Biochemist: What is the target, and where does the binder sit?

Structural biologist: It is the TrpR-like protein YerC/YecD from Eubacteriales, possibly just one domain. The site is largely helical, with arginine, tyrosine and small polar side chains. All structures and binding changes here come from computer modelling, not measurement.

Biochemist: The target sequence is: MEENRAETKSLEFLYDAILSLETRDECAKFMEDLCTSLELKSLSQRMLVAKMLSEKKIYNNIVASTGASTATISRVNRTLNSKYSGEGYRIVFERLKDITTDDIAGINTGAEGDK

The starting design, a 94-residue minibinder, is: SDIDNMSKEELVEEIDDVLDRDIDNIPDAALEAIIIILVAQGGKSPDIEQVAKDFGPYSEAQVDAARATAIAELEKAGNPTARRLIRILRKLAQ

A model of the two together, with the target as the first chain:
Amino acid sequence: MEENRAETKSLEFLYDAILSLETRDECAKFMEDLCTSLELKSLSQRMLVAKMLSEKKIYNNIVASTGASTATISRVNRTLNSKYSGEGYRIVFERLKDITTDDIAGINTGAEGDK
Amino acid sequence: SDIDNMSKEELVEEIDDVLDRDIDNIPDAALEAIIIILVAQGGKSPDIEQVAKDFGPYSEAQVDAARATAIAELEKAGNPTARRLIRILRKLAQ
Repeated sequence: MEENRAETKSLEFLYDAILSLETRDECAKFMEDLCTSLELKSLSQRMLVAKMLSEKKIYNNIVASTGASTATISRVNRTLNSKYSGEGYRIVFERLKDITTDDIAGINTGAEGDK
Repeated sequence: SDIDNMSKEELVEEIDDVLDRDIDNIPDAALEAIIIILVAQGGKSPDIEQVAKDFGPYSEAQVDAARATAIAELEKAGNPTARRLIRILRKLAQ
């Protein structure tokens, strides 16, 4: 049964392309070429949502920081915490454990008065 | 089928299990609507409880609209997960 063989091979090529990147600049160039601006925004939003959820932020705070819909937040929450998924997030977040979303989203800055 | 023999509580749990297992097969508009339905049914998953706290409760009119939206969007998606969810949502409405 070979109905998904071409899709599996194309995914493996994508994974190998990502693994070949060695710097943030290379990642930025590749992702900006590969994705539309909306796709890249959606991916970065989901990544920030996942990190905030791993830090136990509440949904209202996540919406305020990211603009994500409740569907997006719940989709990421389910992926992160499911017995069927979430290992990819856990691998990356363990490697990035020293970075908090307060540093990324600017939640702890003087931005509270700026709107 | 096994859906026909499920209680309302079992149907809610099956929706929850489908979300945990196959959420990528569910379009965003359907998912948003399903979340409203799960809140109305008293779903216990942490994300559902959080939505209930932050955004609920929902009126019967909102739940009825959500069910119609969920079924319509799942019909457009047409995948096996979507078809199972449609059967569950229709049974739950009985």

Our replacements are all in the binder, beginning with p.Phe55Leu. Phe55, in helix 3, rests against the target's Tyr59 and Thr70. Which way does affinity shift?

Structural biologist: Neither way; predicted affinity is about unchanged. Leucine only grazes target Asn60 and Thr70, but binder Gln50 and Asp54 gain contacts, perhaps compensating. The parent sequence, our best so far, stays.

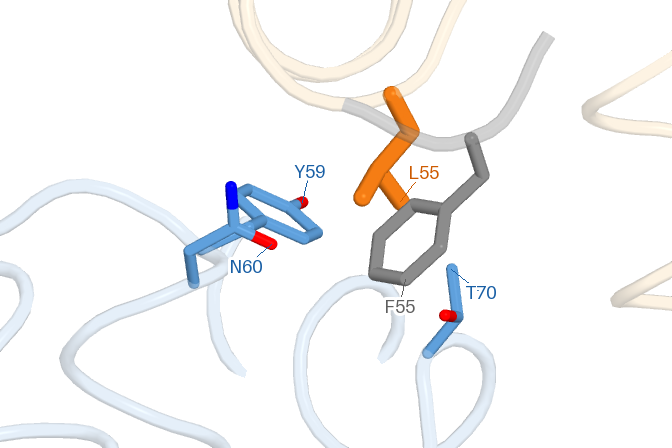
The p.Phe55Leu replacement near target Tyr59, Asn60 and Thr70, with the old side chain gray, the new one orange and target residues blue. In every panel, a dashed line is a polar contact in that particular model; some don't hold up in repeat predictions, and the text doesn't count them.

Biochemist: Asp16, in helix 1, makes a salt bridge and a backbone hydrogen bond with target Arg78. How does p.Asp16Ile affect recognition?

Structural biologist: Modelled recognition looks essentially the same, so we keep aspartate. Isoleucine hardly reaches Arg78, but other binder carboxylates probably cover the loss.

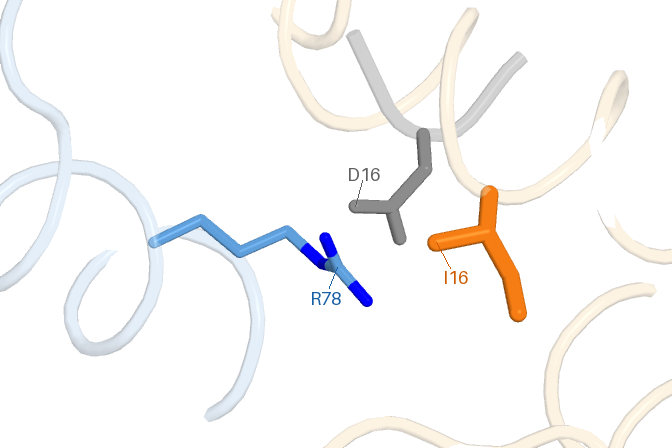
The p.Asp16Ile replacement beside target Arg78.

Biochemist: Ile35, in helix 2, brushes target Thr70, Ala71 and Ser74; Ile48, in helix 3, brushes Arg78. Does binding go down with p.Ile35Leu + p.Ile48Glu?

Structural biologist: No, it is predicted to stay level, and neither is kept. Leu35 remains marginal, while Glu48 forms a salt bridge with Arg78, which may already have enough acidic partners.

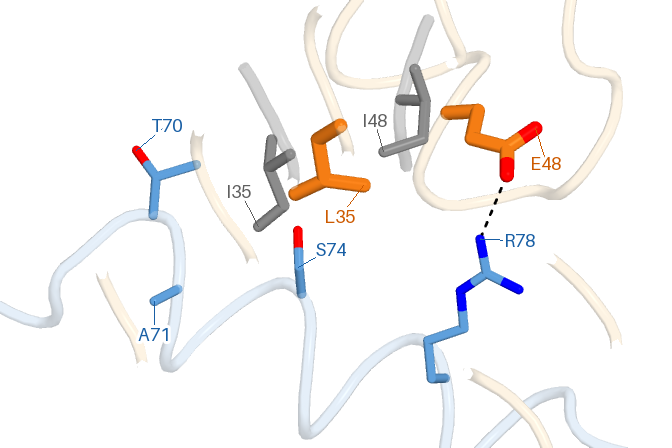
The p.Ile35Leu + p.Ile48Glu replacements near target Thr70, Ala71, Ser74 and Arg78.

Biochemist: Back to Phe55, against target Tyr59 and Thr70. Does the p.Phe55Thr mutant retain less affinity than the parent sequence?

Structural biologist: No, about the same in the model, so Phe55 stays. Threonine makes no lasting contact, while binder Ile35 settles against Thr70. The ring seems dispensable here.

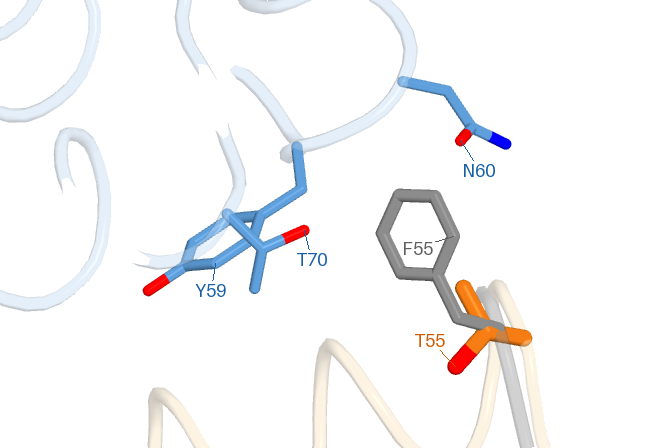
The p.Phe55Thr replacement near target Tyr59, Asn60 and Thr70.

Biochemist: Leu19, in helix 1, lies against target Arg78. Predict the direction for p.Leu19Gln.

Structural biologist: Downward; affinity likely drops, and we keep leucine. The mutant cannot be placed reliably on the target. Leucine may provide a nonpolar surface for the arginine's hydrocarbon stem, or support the binder's fold.

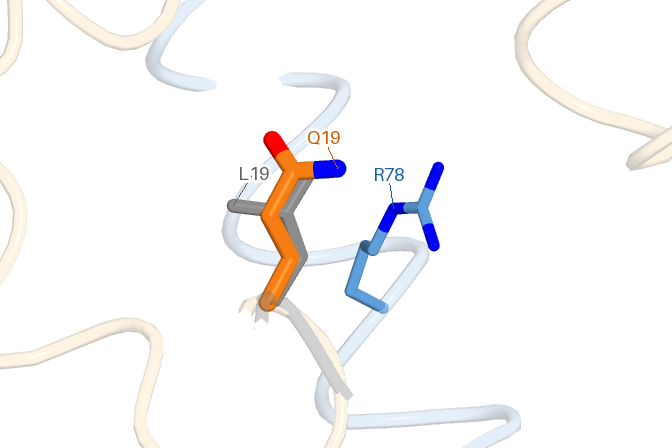
The p.Leu19Gln replacement beside target Arg78.

Biochemist: Leu31, in helix 2, contacts target Ala71 and Arg75, and Ile48 skims Arg78. What does p.Leu31Phe + p.Ile48Leu do to recognition?

Structural biologist: Predicted recognition improves, making this the parent sequence. Phe31 lies against Ser74 and Arg75, while Leu48 stays peripheral. Binder Glu32 gains hydrogen bonds to Thr70 and Ala71, though Asp16 and Asp47 lose theirs to Arg78 and Ser74. An aromatic face could suit arginine, but the replacements' contributions cannot be separated.

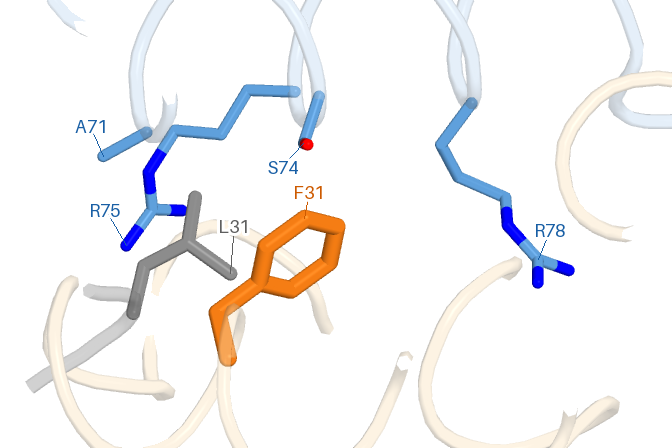
The p.Leu31Phe replacement among target Ala71, Ser74, Arg75 and Arg78.

Biochemist: Phe55 now rests against target Tyr59 alone. Does binding fall with p.Phe55Leu in this background?

Structural biologist: No, computed binding rises instead, and Leu55 joins the parent sequence. Leucine keeps the Tyr59 contact, and binder Asp54 now meets that ring too. The smaller side chain may let helix 3 settle better. Since it was neutral earlier, its value seems to depend on context.

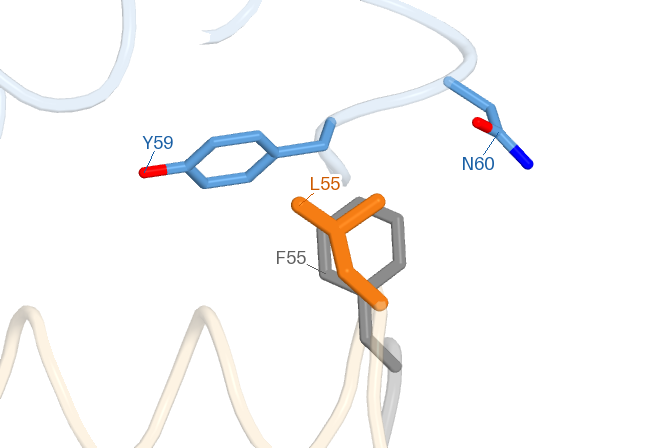
The p.Phe55Leu replacement near target Tyr59 and Asn60.

Biochemist: Ile23, in helix 1, touches target Arg75 and Arg78, with a backbone hydrogen bond to Arg75. Does p.Ile23Phe retain less affinity?

Structural biologist: Yes, it is expected to retain less, so isoleucine stays. Phenylalanine preserves those contacts, but binder Arg21 loses its hydrogen bond to target Tyr84. The bulk may nudge helix 1, though the contacts explain little.

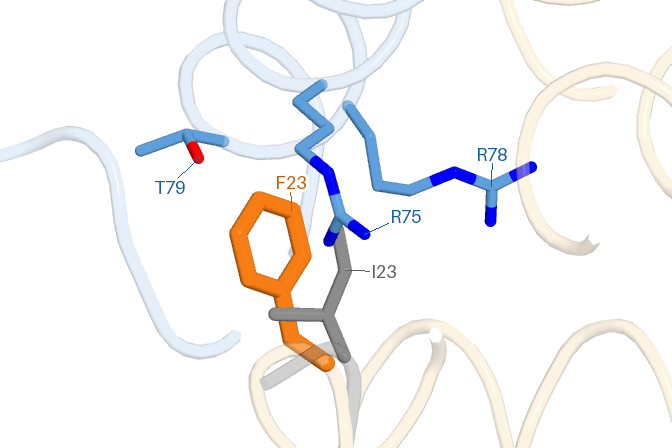
The p.Ile23Phe replacement near target Arg75, Arg78 and Thr79.

Biochemist: Glu32, in helix 2, touches and hydrogen-bonds to target Thr70 and Ala71. Asp47, in helix 3, lies against Asn77 and Arg78, forming a salt bridge with the latter. Where does p.Glu32Asp + p.Asp47Phe take affinity?

Structural biologist: Steeply downward in the prediction; both are discarded. No trustworthy arrangement of the complex emerges. Shortening one carboxylate and removing another could each hurt, and this mutant cannot apportion blame.

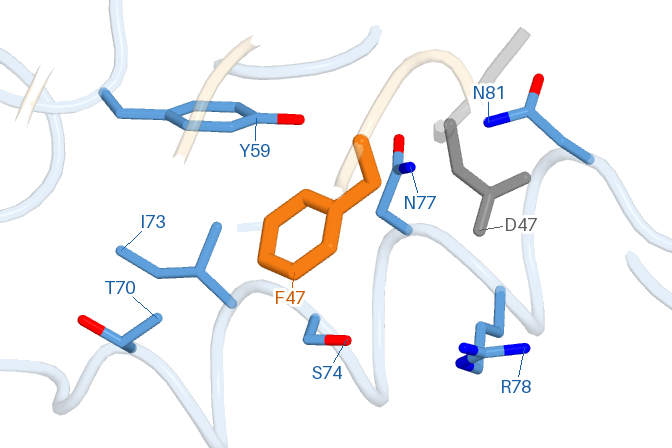
The p.Asp47Phe replacement with target residues including Ser74, Asn77, Arg78 and Asn81.

Biochemist: Asp20, in helix 1, forms a salt bridge with target Arg78 and touches Ser82 and Tyr84. The backbone of loop residue Ile26 hydrogen-bonds to Arg75. How is recognition with p.Asp20Ala + p.Ile26Val?

Structural biologist: It suffers in the model, so neither is kept. Val26 preserves the backbone bond, whereas Ala20 keeps only the Tyr84 contact. Binder Arg21 and Ile23 also lose interactions. The missing salt bridge is a plausible cause, but is not isolated.

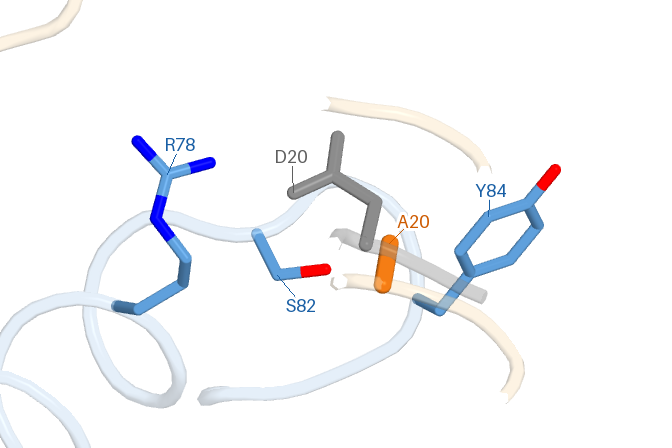
The p.Asp20Ala replacement near target Arg78, Ser82 and Tyr84.

Biochemist: Take p.Asp47Phe alone, replacing the aspartate that touches target Asn77 and pairs with Arg78. Does binding go down?

Structural biologist: Yes, predicted binding falls sharply, and Asp47 stays. The ring contacts Ser74, Asn77 and Arg78, but the salt bridge disappears, as does binder Pro46's contact with Asn81. Extra packing apparently cannot replace the charge. This replacement could by itself account for the earlier drop alongside p.Glu32Asp.

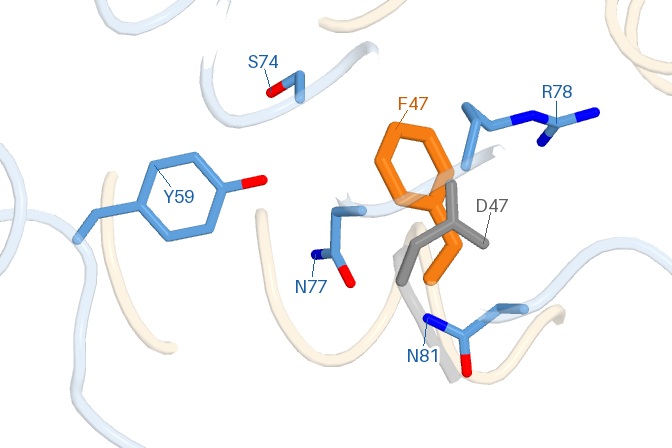
The p.Asp47Phe replacement among target Tyr59, Ser74, Asn77, Arg78 and Asn81.

Biochemist: Ile26 offers its backbone to target Arg75, and Phe31 lies against Ser74 and Arg75. Does p.Ile26Val + p.Phe31Ala retain less affinity?

Structural biologist: Yes, less by prediction, so the parent sequence stands. Ala31 merely grazes Ala71, and binder residues 23 and 26 lose their backbone bonds to Arg75, although Asp24 gains a salt bridge to it. Val26 kept its bond earlier, so I suspect the ring helps position Arg75, without being able to clear valine.

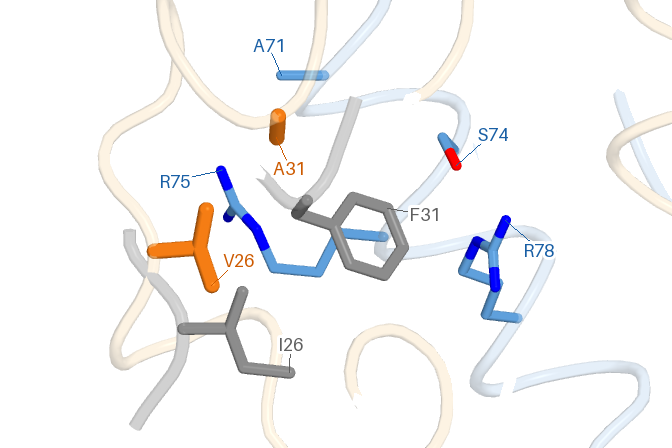
The p.Ile26Val + p.Phe31Ala replacements near target Ala71, Ser74, Arg75 and Arg78.

Biochemist: Ser45, in a loop, only skims target Arg78, and Leu55 contacts Tyr59. Which direction for p.Ser45Met + p.Leu55Ala?

Structural biologist: Downward; affinity likely drops a long way, and neither is kept. The model finds no dependable binding position. Methionine might crowd the loop, or alanine might leave Tyr59 unsupported, although threonine was tolerated at 55 in the starting design.

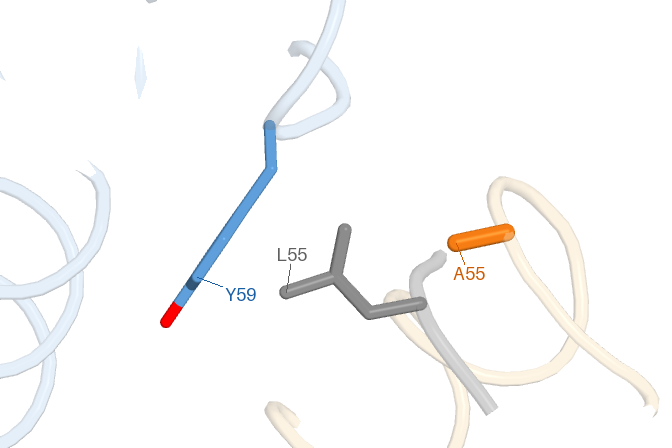
The p.Leu55Ala replacement beside target Tyr59.

Biochemist: Glu32 touches target Thr70 and Ala71, hydrogen-bonding to the former and to the latter's backbone. What is the effect of p.Glu32Gln on recognition?

Structural biologist: Computed recognition improves, and Gln32 enters the parent sequence. It still touches both residues but hydrogen-bonds to Ser74 instead. An amide keeps the same reach and can donate as well as accept hydrogen bonds, probably suiting this uncharged patch.

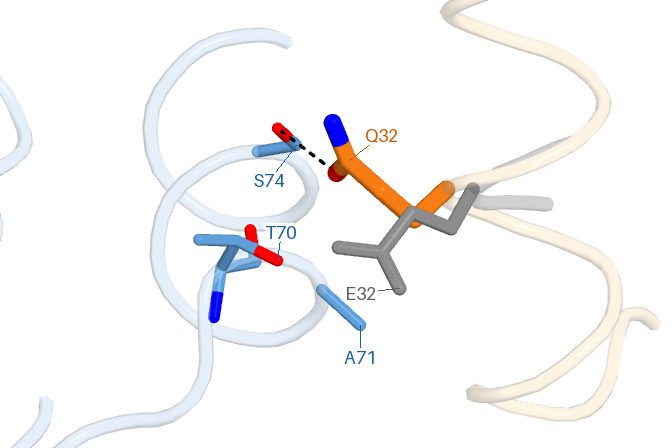
The p.Glu32Gln replacement near target Thr70, Ala71 and Ser74.

Biochemist: With Gln32 against target Thr70 and Ala71 and bonded to Ser74, does p.Gln32Lys lower binding?

Structural biologist: Yes, the predicted loss is large, so glutamine stays. Lysine keeps only the Ala71 contact, and binder Asp20, Asp28 and Pro46 lose packing too. A longer, positive side chain probably fits poorly so near the target's arginines.

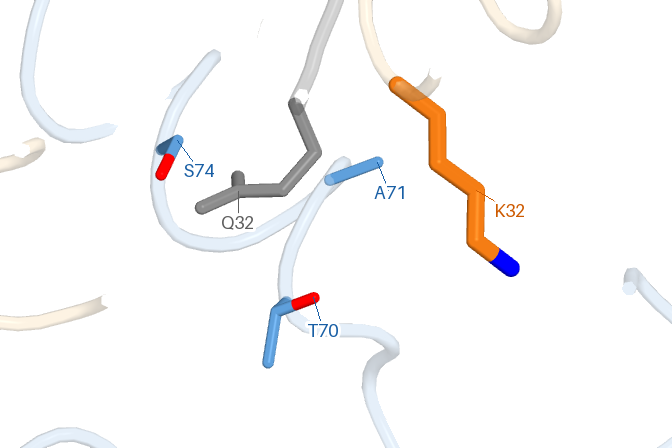
The p.Gln32Lys replacement near target Thr70, Ala71 and Ser74.

Biochemist: Ser45 is still in faint contact with target Arg78. Does p.Ser45Gln retain less affinity?

Structural biologist: Yes, far less in the model, and serine stays. Glutamine touches Arg78 just as faintly, so the contacts don't explain it. Taken with the methionine mutant, this suggests the loop needs a small residue.

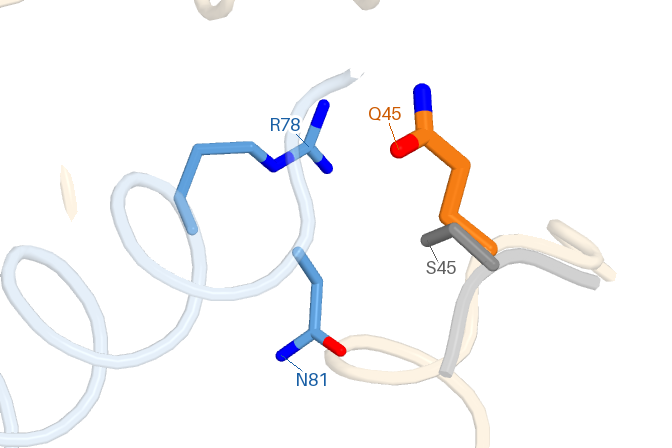
The p.Ser45Gln replacement near target Arg78 and Asn81.

Biochemist: Which design comes out best overall?

Structural biologist: The one carrying p.Leu31Phe + p.Glu32Gln + p.Ile48Leu + p.Phe55Leu. It is predicted to bind far better than the start, with a confidently modelled interface. Its sequence is: SDIDNMSKEELVEEIDDVLDRDIDNIPDAAFQAIIIILVAQGGKSPDLEQVAKDLGPYSEAQVDAARATAIAELEKAGNPTARRLIRILRKLAQ

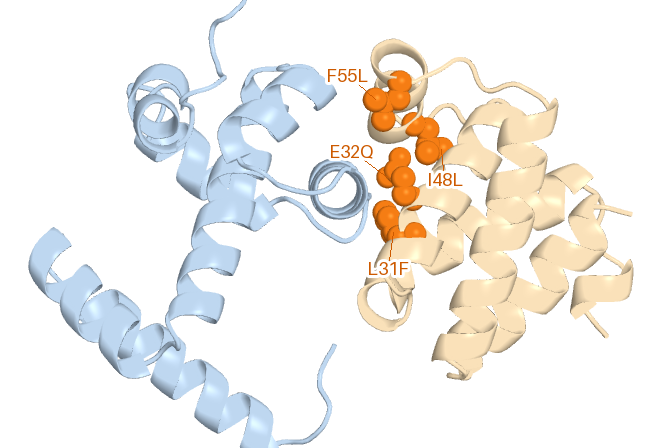
The whole final complex, with the target pale blue, the binder pale orange and side chains that differ from the start as orange spheres.

Biochemist: So what does this target want from a binder?

Structural biologist: The predictions favor surrounding its arginines with both charge and nonpolar surface. Target Arg78 takes salt bridges from binder Asp47, Asp20 and the more dispensable Asp16, with aliphatic Leu19 and Ile23 alongside. Target Arg75 takes Asp28, the backbone at 23 and 26, and the ring of Phe31. Neutral, polar Gln32 suits the target's Thr70, Ala71 and Ser74, while binder Gln50, Val51, Asp54 and Leu55 gather around target Tyr59.

The predictions argue against phenylalanine at binder positions 23 or 47, glutamine at 19, lysine at 32 and long side chains at 45. Alanine at 20, 31 or 55 also looks risky, though each appears only alongside another replacement.